Minibinder design against a DM13 domain-containing protein

The target is a DM13 domain-containing protein from Cytophagales.

Target sequence: MRYREMYLLCLLSLASCIGTDFIDDPKDAAILTEVTSISLKVGETVQIEATYYYNMWVAKEDAELIWQSNDRSVASVDQSGKVTAVGKGQTKIQISYANEETVTVDVTVVENTDDVARVQITAPGSSLMINETIQLTARAFTMDDVEVTDKPVIWTSSNETLATVNSSGLVTAHANGIVSITAEIEDVKSPPFQLMIGTQARSGVFEGSGSYKAVGTVTLFIDDNDQLILTFSADFETSFALGTFVYLANSTSGTVVRSQGLEIAEVTTNGAKTYNVSLVNSSVGLNDYNYVILLCKPASITFGSAALN

Starting binder sequence: QDESDEEEEARMDKAFERFHAEMERALRRASGAAASSAADRIHRRFYRSASPRLRRLLRLMHRQFKRRLQ

Co-folded model of the target and the binder:
């Protein structure tokens, strides 16, 4: 690319940024729903309200929305947004306008209000050594958050070479690494539960602060070279604004994190991450900090945090 | 009545959060000139009532979001 062509591209970019400040063309269209998930009993119907906004302040109430179910054997939807629960299971309803953005609503259909709608794994820890065992517990809840007991559990390991799990939820570690366990009760699956095998480690799950995004799991461990390593899972996501930075800290308050935390690195992308904490500060130990923080550094605002256990 | 520094900081943090959420929604819903126009409208609305410190953060964030449209 020649020098003159680079200048033309820069000038076009600058003109675009400067010259479009006050266009009233409705280019910020959105579809909004009151809910992002619903639970229904088979045979019930519910009306999903969705509104197409021509811009963030003006609704277009006569917009023709396209409604689709990902699995009509679980739930169907008509073109007015009325959802009918057809059969037990989980699916998504997709809502779109004019081939623009699609919004989804998660749907769980149960046969009875006392059926399982959610499964959660609990454990006494998240790490173990080769040949050790750890007992997991699966808890099931109805759509009304009432606990359901005495149901068979199907346990699954993501990698049986690393760890196996028996029908009682007892995990046996076989090799070093990171493995995920899921529990399924009455065809409802838990989120994956992550285990670290063969090293001293602490782990946690990101939670977003307010409306900010923070998703994924973290592991802090000492590697074979005596280095303190921090990793984020492949599903890691964060909000981005003026600059998102990873900190180790003992507070979740953004101003305290900024002044007293250990800055590890800037994050510019989602997805798996690996950081060598010892290269940032060789004196930091596994137990010196209790949180991994995603900080908007220029604003000193915490986007999300993971408590280390 | 006068706000404490902590109350003012919390109010500013909430406004920044709302601004960020609206900008991210605009980027999800549109691209190119449409998203750029939405970002400009959002920036004007929040900027008008913002304190000088918040205005600086809003200008910087507005610039960053428009760069993501390139």
């Amino acid at each position: 690319m020649r020098y003159r062509e680079m200048y033309l591209l820069c000038l076009l970019s600058l003109a675009s940024c400067i010259g479009t400040d006050f266009i009233d063309d409705p280019k910020d269209a959105a579809i909004l729903t009151e809910v992002t998930s619903i639970s229904l009993k088979v045979g019930e119907t519910v009306q999903i309200e969705a509104t197409y906004y021509y811009n963030m302040w003006v609704a277009k109430e006569d917009a023709e929305l396209i409604w689709q179910s990902n699995d009509r054997s679980v739930a169907s939807v008509d073109q007015s947004g009325k959802v009918t629960a057809v059969g037990k299971g989980q699916t998504k309803i997709q809502i779109s306008y004019a081939n623009e953005e699609t919004v989804t609503v998660d749907v769980t259909v149960v046969e009875n209000t006392d059926d399982v709608a959610r499964v959660q794994i609990t454990a006494p820890g998240s790490s173990l050594m080769i040949n050790e065992t750890i007992q997991l517990t699966a808890r099931a809840f109805t759509m009304d958050d009432v606990e359901v007991t005495d149901k068979p559990v199907i346990w699954t390991s993501s990698n049986e070479t690393l760890a196996t799990v028996n029908s009682s939820g007892l995990v046996t570690a076989h090799a070093n690494g990171i493995v995920s366990i899921t529990a399924e009760i009455e065809d409802v699956k838990s989120p994956p539960f992550q285990l670290m095998i063969g090293t001293q480690a602490r782990s946690g799950v990101f939670e977003g602060s307010g409306s900010y995004k923070a998703v994924g799991t973290v592991t802090l461990f000492i590697d074979d070279n005596d280095q303190l390593i921090l990793t984020f899972s492949a599903d890691f996501e964060t909000s981005f604004a003026l600059g998102t930075f990873v900190y180790l800290a003992n507070s979740t308050s953004g101003t305290v994190v900024r002044s007293q935390g250990l800055e590890i690195a800037e994050v510019t992308t989602n997805g798996a991450k690996t950081y060598n904490v010892s290269l940032v500060n060789s004196s930091v130990g596994l137990n010196d900090y209790n949180y991994v923080i995603l900080l908007c550094k220029p604003a000193s605002i915490t986007f999300g945090s993971a408590a280390l256990n | 009545q006068d706000e404490s520094d902590e109350e003012e900081e919390a109010r500013m943090d909430k406004a920044f959060e709302r601004f960020h959420a609206e900008m991210e929604r605009a980027l999800r819903r549109a691209s190119g000139a449409a998203a750029s126009s939405a970002a400009d409208r959002i920036h004007r609305r929040f900027y008008r009532s913002a304190s000088p410190r918040l205005r600086r953060l809003l200008r910087l964030m507005h610039r960053q979001f428009k760069r993501r449209l390139q």

All structures and changes in binding described here are computed predictions, not laboratory measurements.

The first variant carries A34K, R45Y and Q64V; its predicted binding is greatly diminished relative to the starting design, which serves as the reference until a variant improves on it. Binder A34 and R45, on helix 2, have no lasting contact with the target, while Q64, on helix 3, grazes target A241 and L242. The variant cannot be placed reliably on the target, and these sparse contacts do not explain so large a loss. The mutations are dropped.

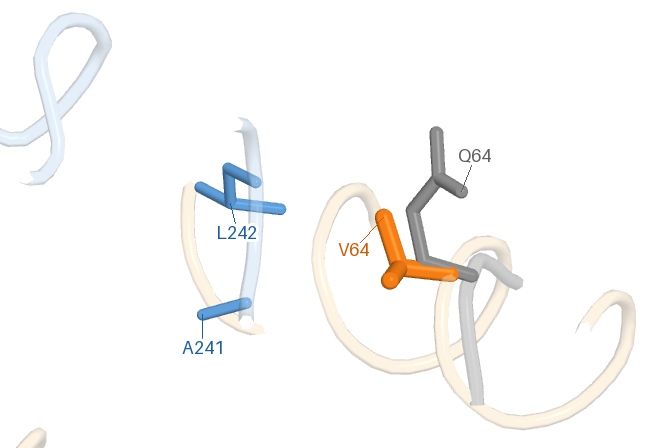
Q64V overlaid on the reference pose near target A241 and L242, with the old side chain in gray, the new one in orange and target residues in blue. Only one of the repeated predictions is pictured each time, with dashes for its possible hydrogen bonds; a bond that most other predictions lack is treated as absent in the text.

Introducing D13E, Y47S and L57F into the binder raises its predicted affinity. On helix 1, E13 rests against target I301 as D13 did, and position 47 on helix 2 stays out of the interface. On helix 3, F57 keeps the leucine's contacts with target L242 and A299 and also reaches P298. The larger ring plausibly covers this nonpolar patch better, although the binder also shifts and the effects of the mutations are not separated here. This variant becomes the reference.

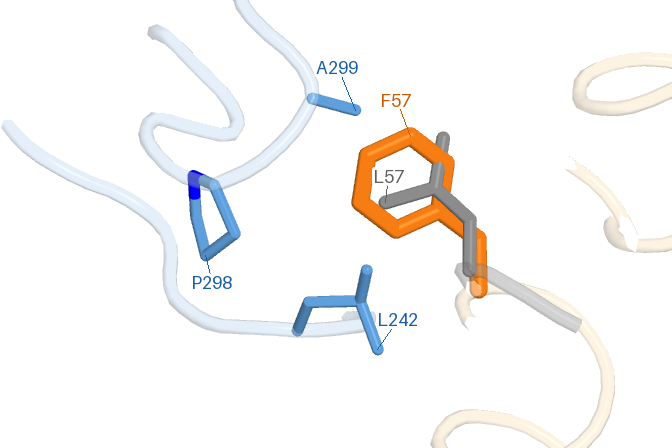
L57F beside target L242, P298 and A299.

The effect of E17K, H20A and F57L on predicted binding, judged against the reference, is a large reduction. In the reference, binder E17 hydrogen-bonds to the backbone and side chain of target S211, and binder H20 lies against target Y212 while bonding to the backbone of F240. Lysine cannot accept hydrogen bonds as glutamate does, alanine lacks the histidine ring, and leucine shrinks position 57 again. Any of these could be why no dependable complex emerges, and none is kept.

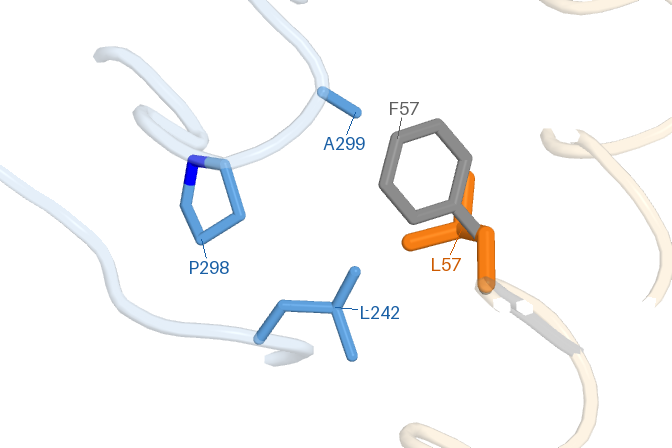
F57L overlaid on the reference pose, with target L242, P298 and A299.

M12L with F16V is a heavy loss for modelled binding. Both sit on helix 1, where M12 has no persistent target contact but F16 nestles among target A241, L242, A299 and I301. The variant has no well-defined binding position. A short, branched valine probably cannot fill the space the ring occupies, and it is also less suited to a helix, though M12L may contribute. The reference stands.

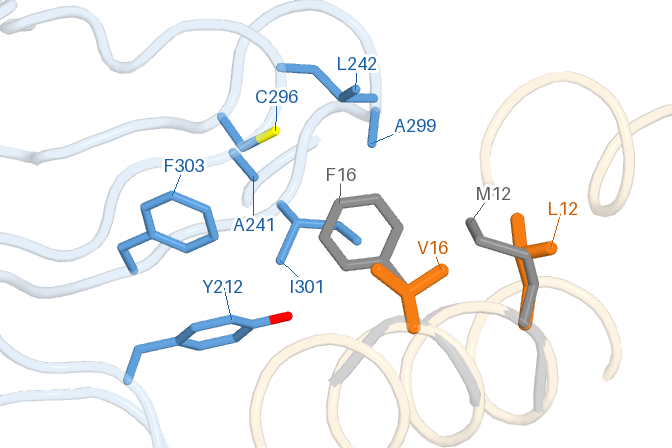
F16V and M12L overlaid on the reference pose, with target residues including Y212, L242, A299, I301 and F303.

The computed effect of E9Q and H20F on binding is strongly positive. Binder E9 only brushed target A299, whereas Q9 hydrogen-bonds to its backbone and touches target T255; an amide can donate a hydrogen bond where a carboxylate cannot. Further along helix 1, F20 gives up the histidine's bond to target F240 but keeps Y212 and adds S239 and A241, suggesting that this site rewards nonpolar packing. Elsewhere, binder M12 gains target I301, binder E17 gains target G210, and binder Q64 bonds to the backbone of target A241, while binder M61 loses its contact with that alanine. The credit cannot be divided, and both mutations enter the reference.

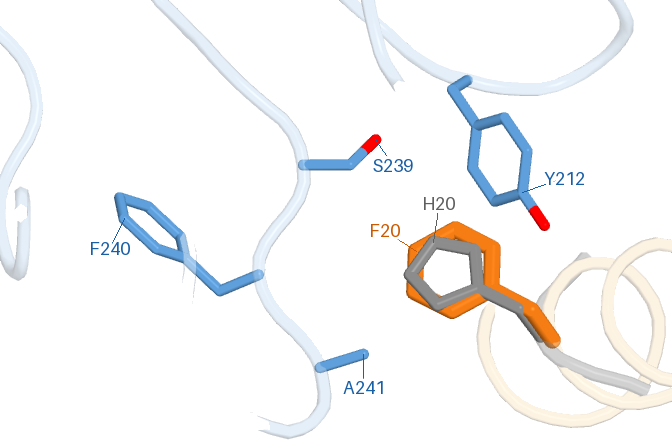
H20F with target Y212, S239, F240 and A241.

Consider M12E with F20Y, which is expected to worsen binding sharply. Binder M12 now lies on target A299 and I301, so glutamate would bring a charge onto a nonpolar surface. Tyrosine adds a hydroxyl to the ring that meets target Y212, S239 and A241, where it may lack room or a partner. With no trustworthy model of the bound variant, either explanation remains possible. Both mutations are discarded.

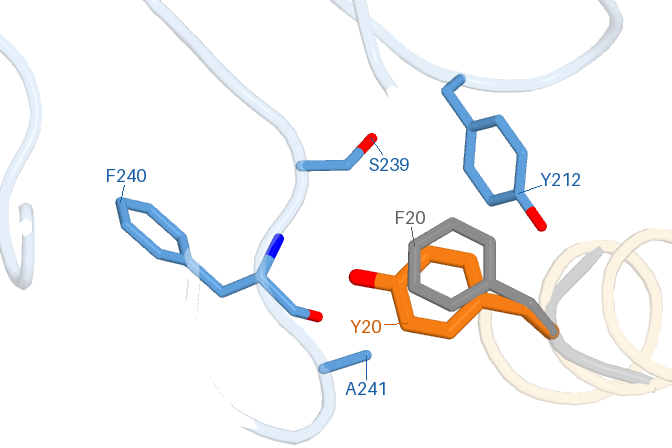
F20Y overlaid on the reference pose, with target Y212, S239, F240 and A241.

The next variant carries E13Q and F57Y; predicted target binding is diminished. Binder Q13 still touches target I301 and adds a hydrogen bond to the backbone of S300. Binder Y57 still covers target L242, P298 and A299 and adds one to the backbone of P298. However, the binder moves, and its F16 loses a contact it had with target F303. The new bonds may not repay the cost of burying polar groups and disturbing the packing. The reference keeps E13 and F57.

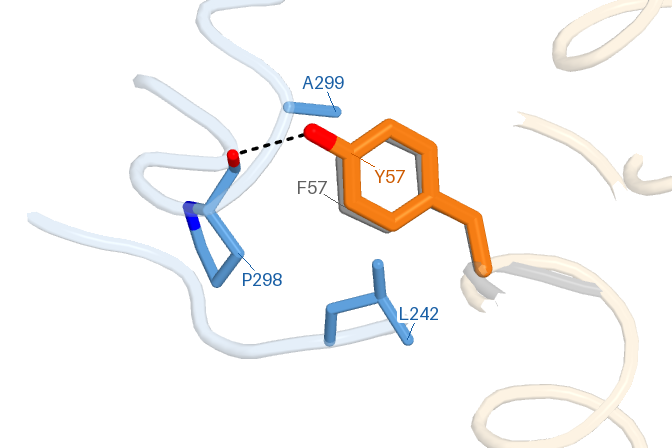
F57Y with target L242, P298 and A299, the reference binder superimposed on the new pose.

Introducing F16Y and Q64F greatly lowers the binder's predicted affinity and leaves its placement uncertain. In the reference, F16 is surrounded by target A241, L242, A299, I301 and F303, a hydrophobic pocket likely to disfavor a hydroxyl. Binder Q64 touches target L242 and hydrogen-bonds to the backbone of A241, a bond that a phenylalanine side chain cannot make. Either mutation could be responsible, and neither is retained.

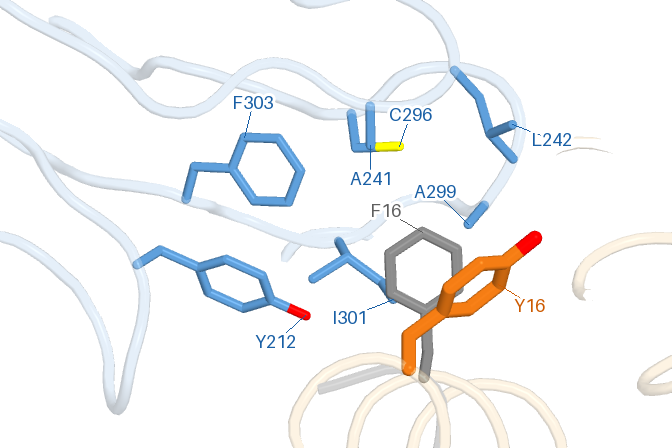
F16Y overlaid on the reference pose, among target residues including A241, L242, A299, I301 and F303.

Judged against the reference, the effect of A30S and L69A on computed binding is an improvement. Binder position 30 is in a loop and position 69 is at the end of helix 3. Neither engages the target consistently before or after mutation, so the contacts do not account for the gain. This variant becomes the reference.

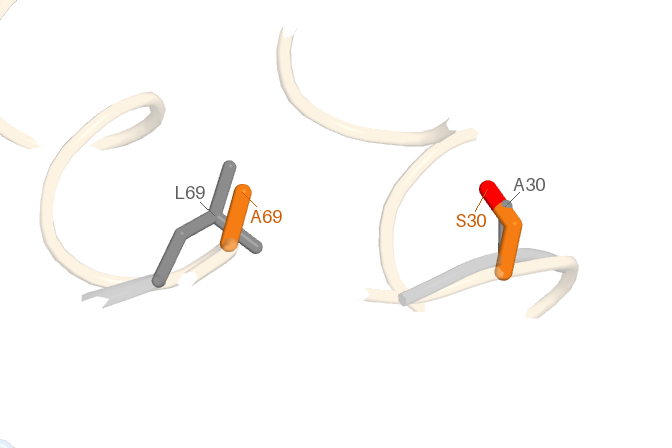
A30S and L69A, with the reference binder superimposed on the new pose and no target residue near enough to draw.

R56K with L60A is roughly binding-neutral in the prediction. Both are on helix 3, where position 56 stays clear of the target with either side chain. Binder L60 leans on target L242, and alanine only just reaches it, which suggests that this leucine's contact contributes little. The reference is unchanged.

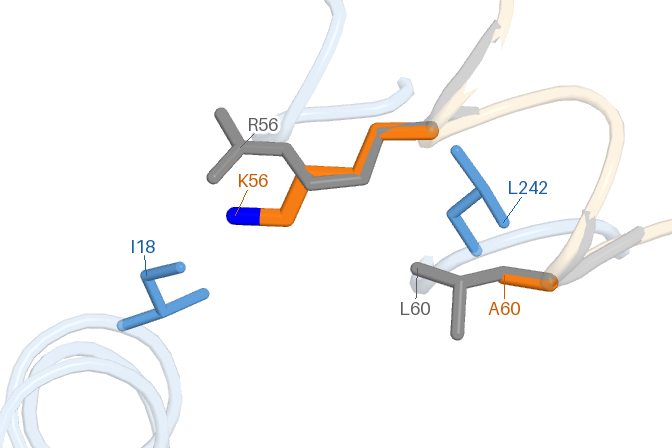
L60A and R56K with target I18 and L242, the reference binder superimposed on the new pose.

The modelled effect of E17A and A21P on binding is strongly negative. Binder E17 lies along target G210, S211 and Y212, and alanine would remove its side-chain hydrogen bonds to S211. Binder A21 makes only glancing contact with target S211, but proline there could distort helix 1 just beside F20. No reliable complex is predicted, so lost bonding and a damaged helix cannot be told apart. The variant is set aside.

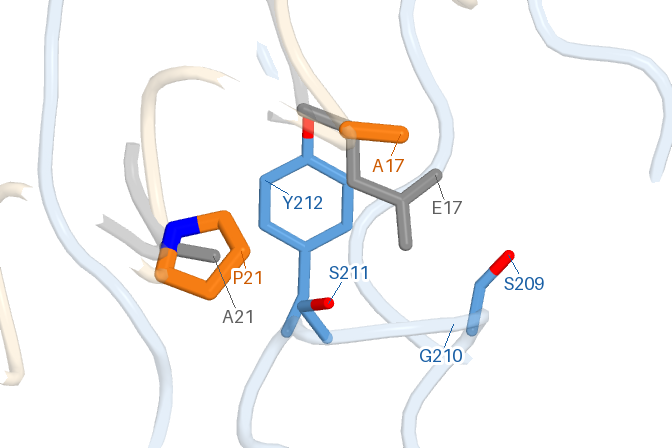
E17A and A21P overlaid on the reference pose, with target S209, G210, S211 and Y212.

Consider E17M with R63Q, which is predicted to make binding much worse. Binder M17 still lies along target G210, S211 and Y212, and its own backbone still bonds to Y212, but the hydrogen bonds to the backbone and side chain of S211 disappear. Position 63, on binder helix 3, is outside the interface in both designs. The lost bonds are therefore the likeliest cause, implying that similar bulk is no substitute for the carboxylate. Neither mutation is carried forward.

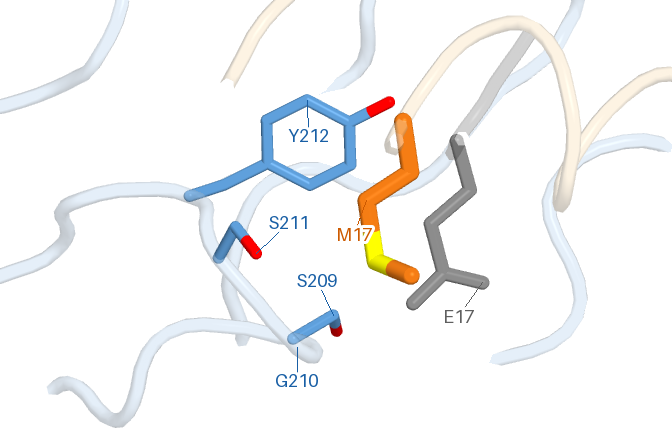
E17M beside target S209, G210, S211 and Y212.

Another variant carries F57L and R63Y; computed target binding is diminished. Binder L57 holds on to target L242 and A299 but no longer reaches P298, and position 63 again makes no regular contact. Helix 1 loosens as well: binder Q9 loses its bond to target A299, binder M12 loses contact with the same residue, and binder F16 parts from target F303. Together with the earlier gain that included L57F, this suggests that the ring helps seat the wider interface. The reference stays as it is.

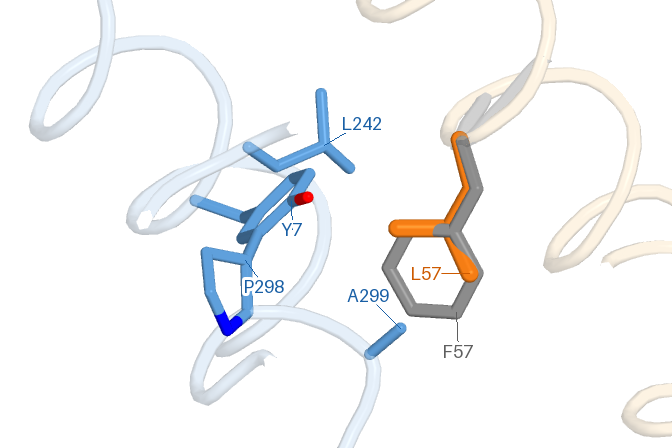
F57L with target Y7, L242, P298 and A299, the reference binder superimposed on the new pose.

The combination of R56K, M61L and F65K is a large loss for predicted binding. Of these helix 3 residues, only M61 is in steady contact with the target, at A241 and L242, and the variant has no credible bound arrangement. R56K appeared earlier in a neutral variant, so suspicion falls on the others. Branched leucine may fit less well than flexible methionine, or lysine at 65 may unsettle the binder's own fold. The mutations are dropped.

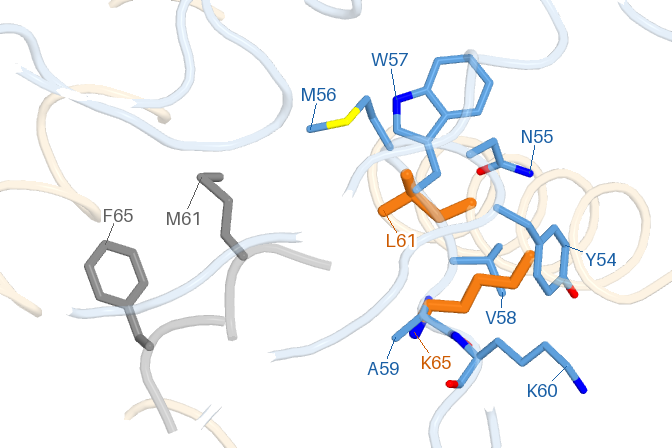
Binder mutations M61L and F65K overlaid on the reference pose, with target residues Y54 through K60.

The best design overall is the variant that added A30S and L69A, which also carries E9Q, D13E, H20F, Y47S and L57F. It is predicted to bind far better than the starting design, and its interface is modelled with confidence.

Final binder sequence: QDESDEEEQARMEKAFERFFAEMERALRRSSGAAASSAADRIHRRFSRSASPRLRRFLRLMHRQFKRRAQ

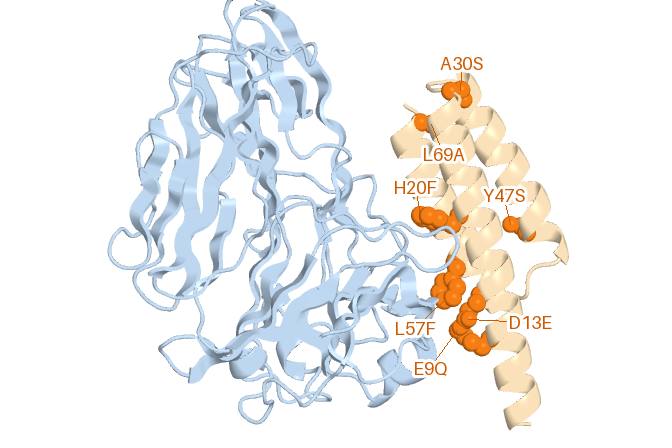
The final complex, with the target in pale blue, the binder in pale orange and side chains that differ from the start as orange spheres.

The predictions favor a binder that meets this target with helices 1 and 3 and places phenylalanines on its largely nonpolar surface. Binder F16 sits among target Y212, L242, A299, I301 and F303, binder F20 against target Y212, S239 and A241, and binder F57 over target L242, P298 and A299. Methionines at binder positions 12 and 61 extend this packing, and E13 rests on target I301. The favored polar contacts are a glutamate at 17 bonding to target S211, and glutamines at 9 and 64 bonding to the backbones of target A299 and A241, respectively. Binder position 60 appears to tolerate a smaller side chain.

The predictions argue against removing the carboxylate at binder position 17, shrinking the interface phenylalanines or turning them into tyrosines, putting a charge at 12, or placing proline in helix 1. Variants that replace binder M61 or Q64 also fare poorly. Each of these lessons is inferred from mutations made in combination, but together they favor close hydrophobic packing with the bonds to target S211 intact, over extra hydrogen bonds that come at the expense of that fit.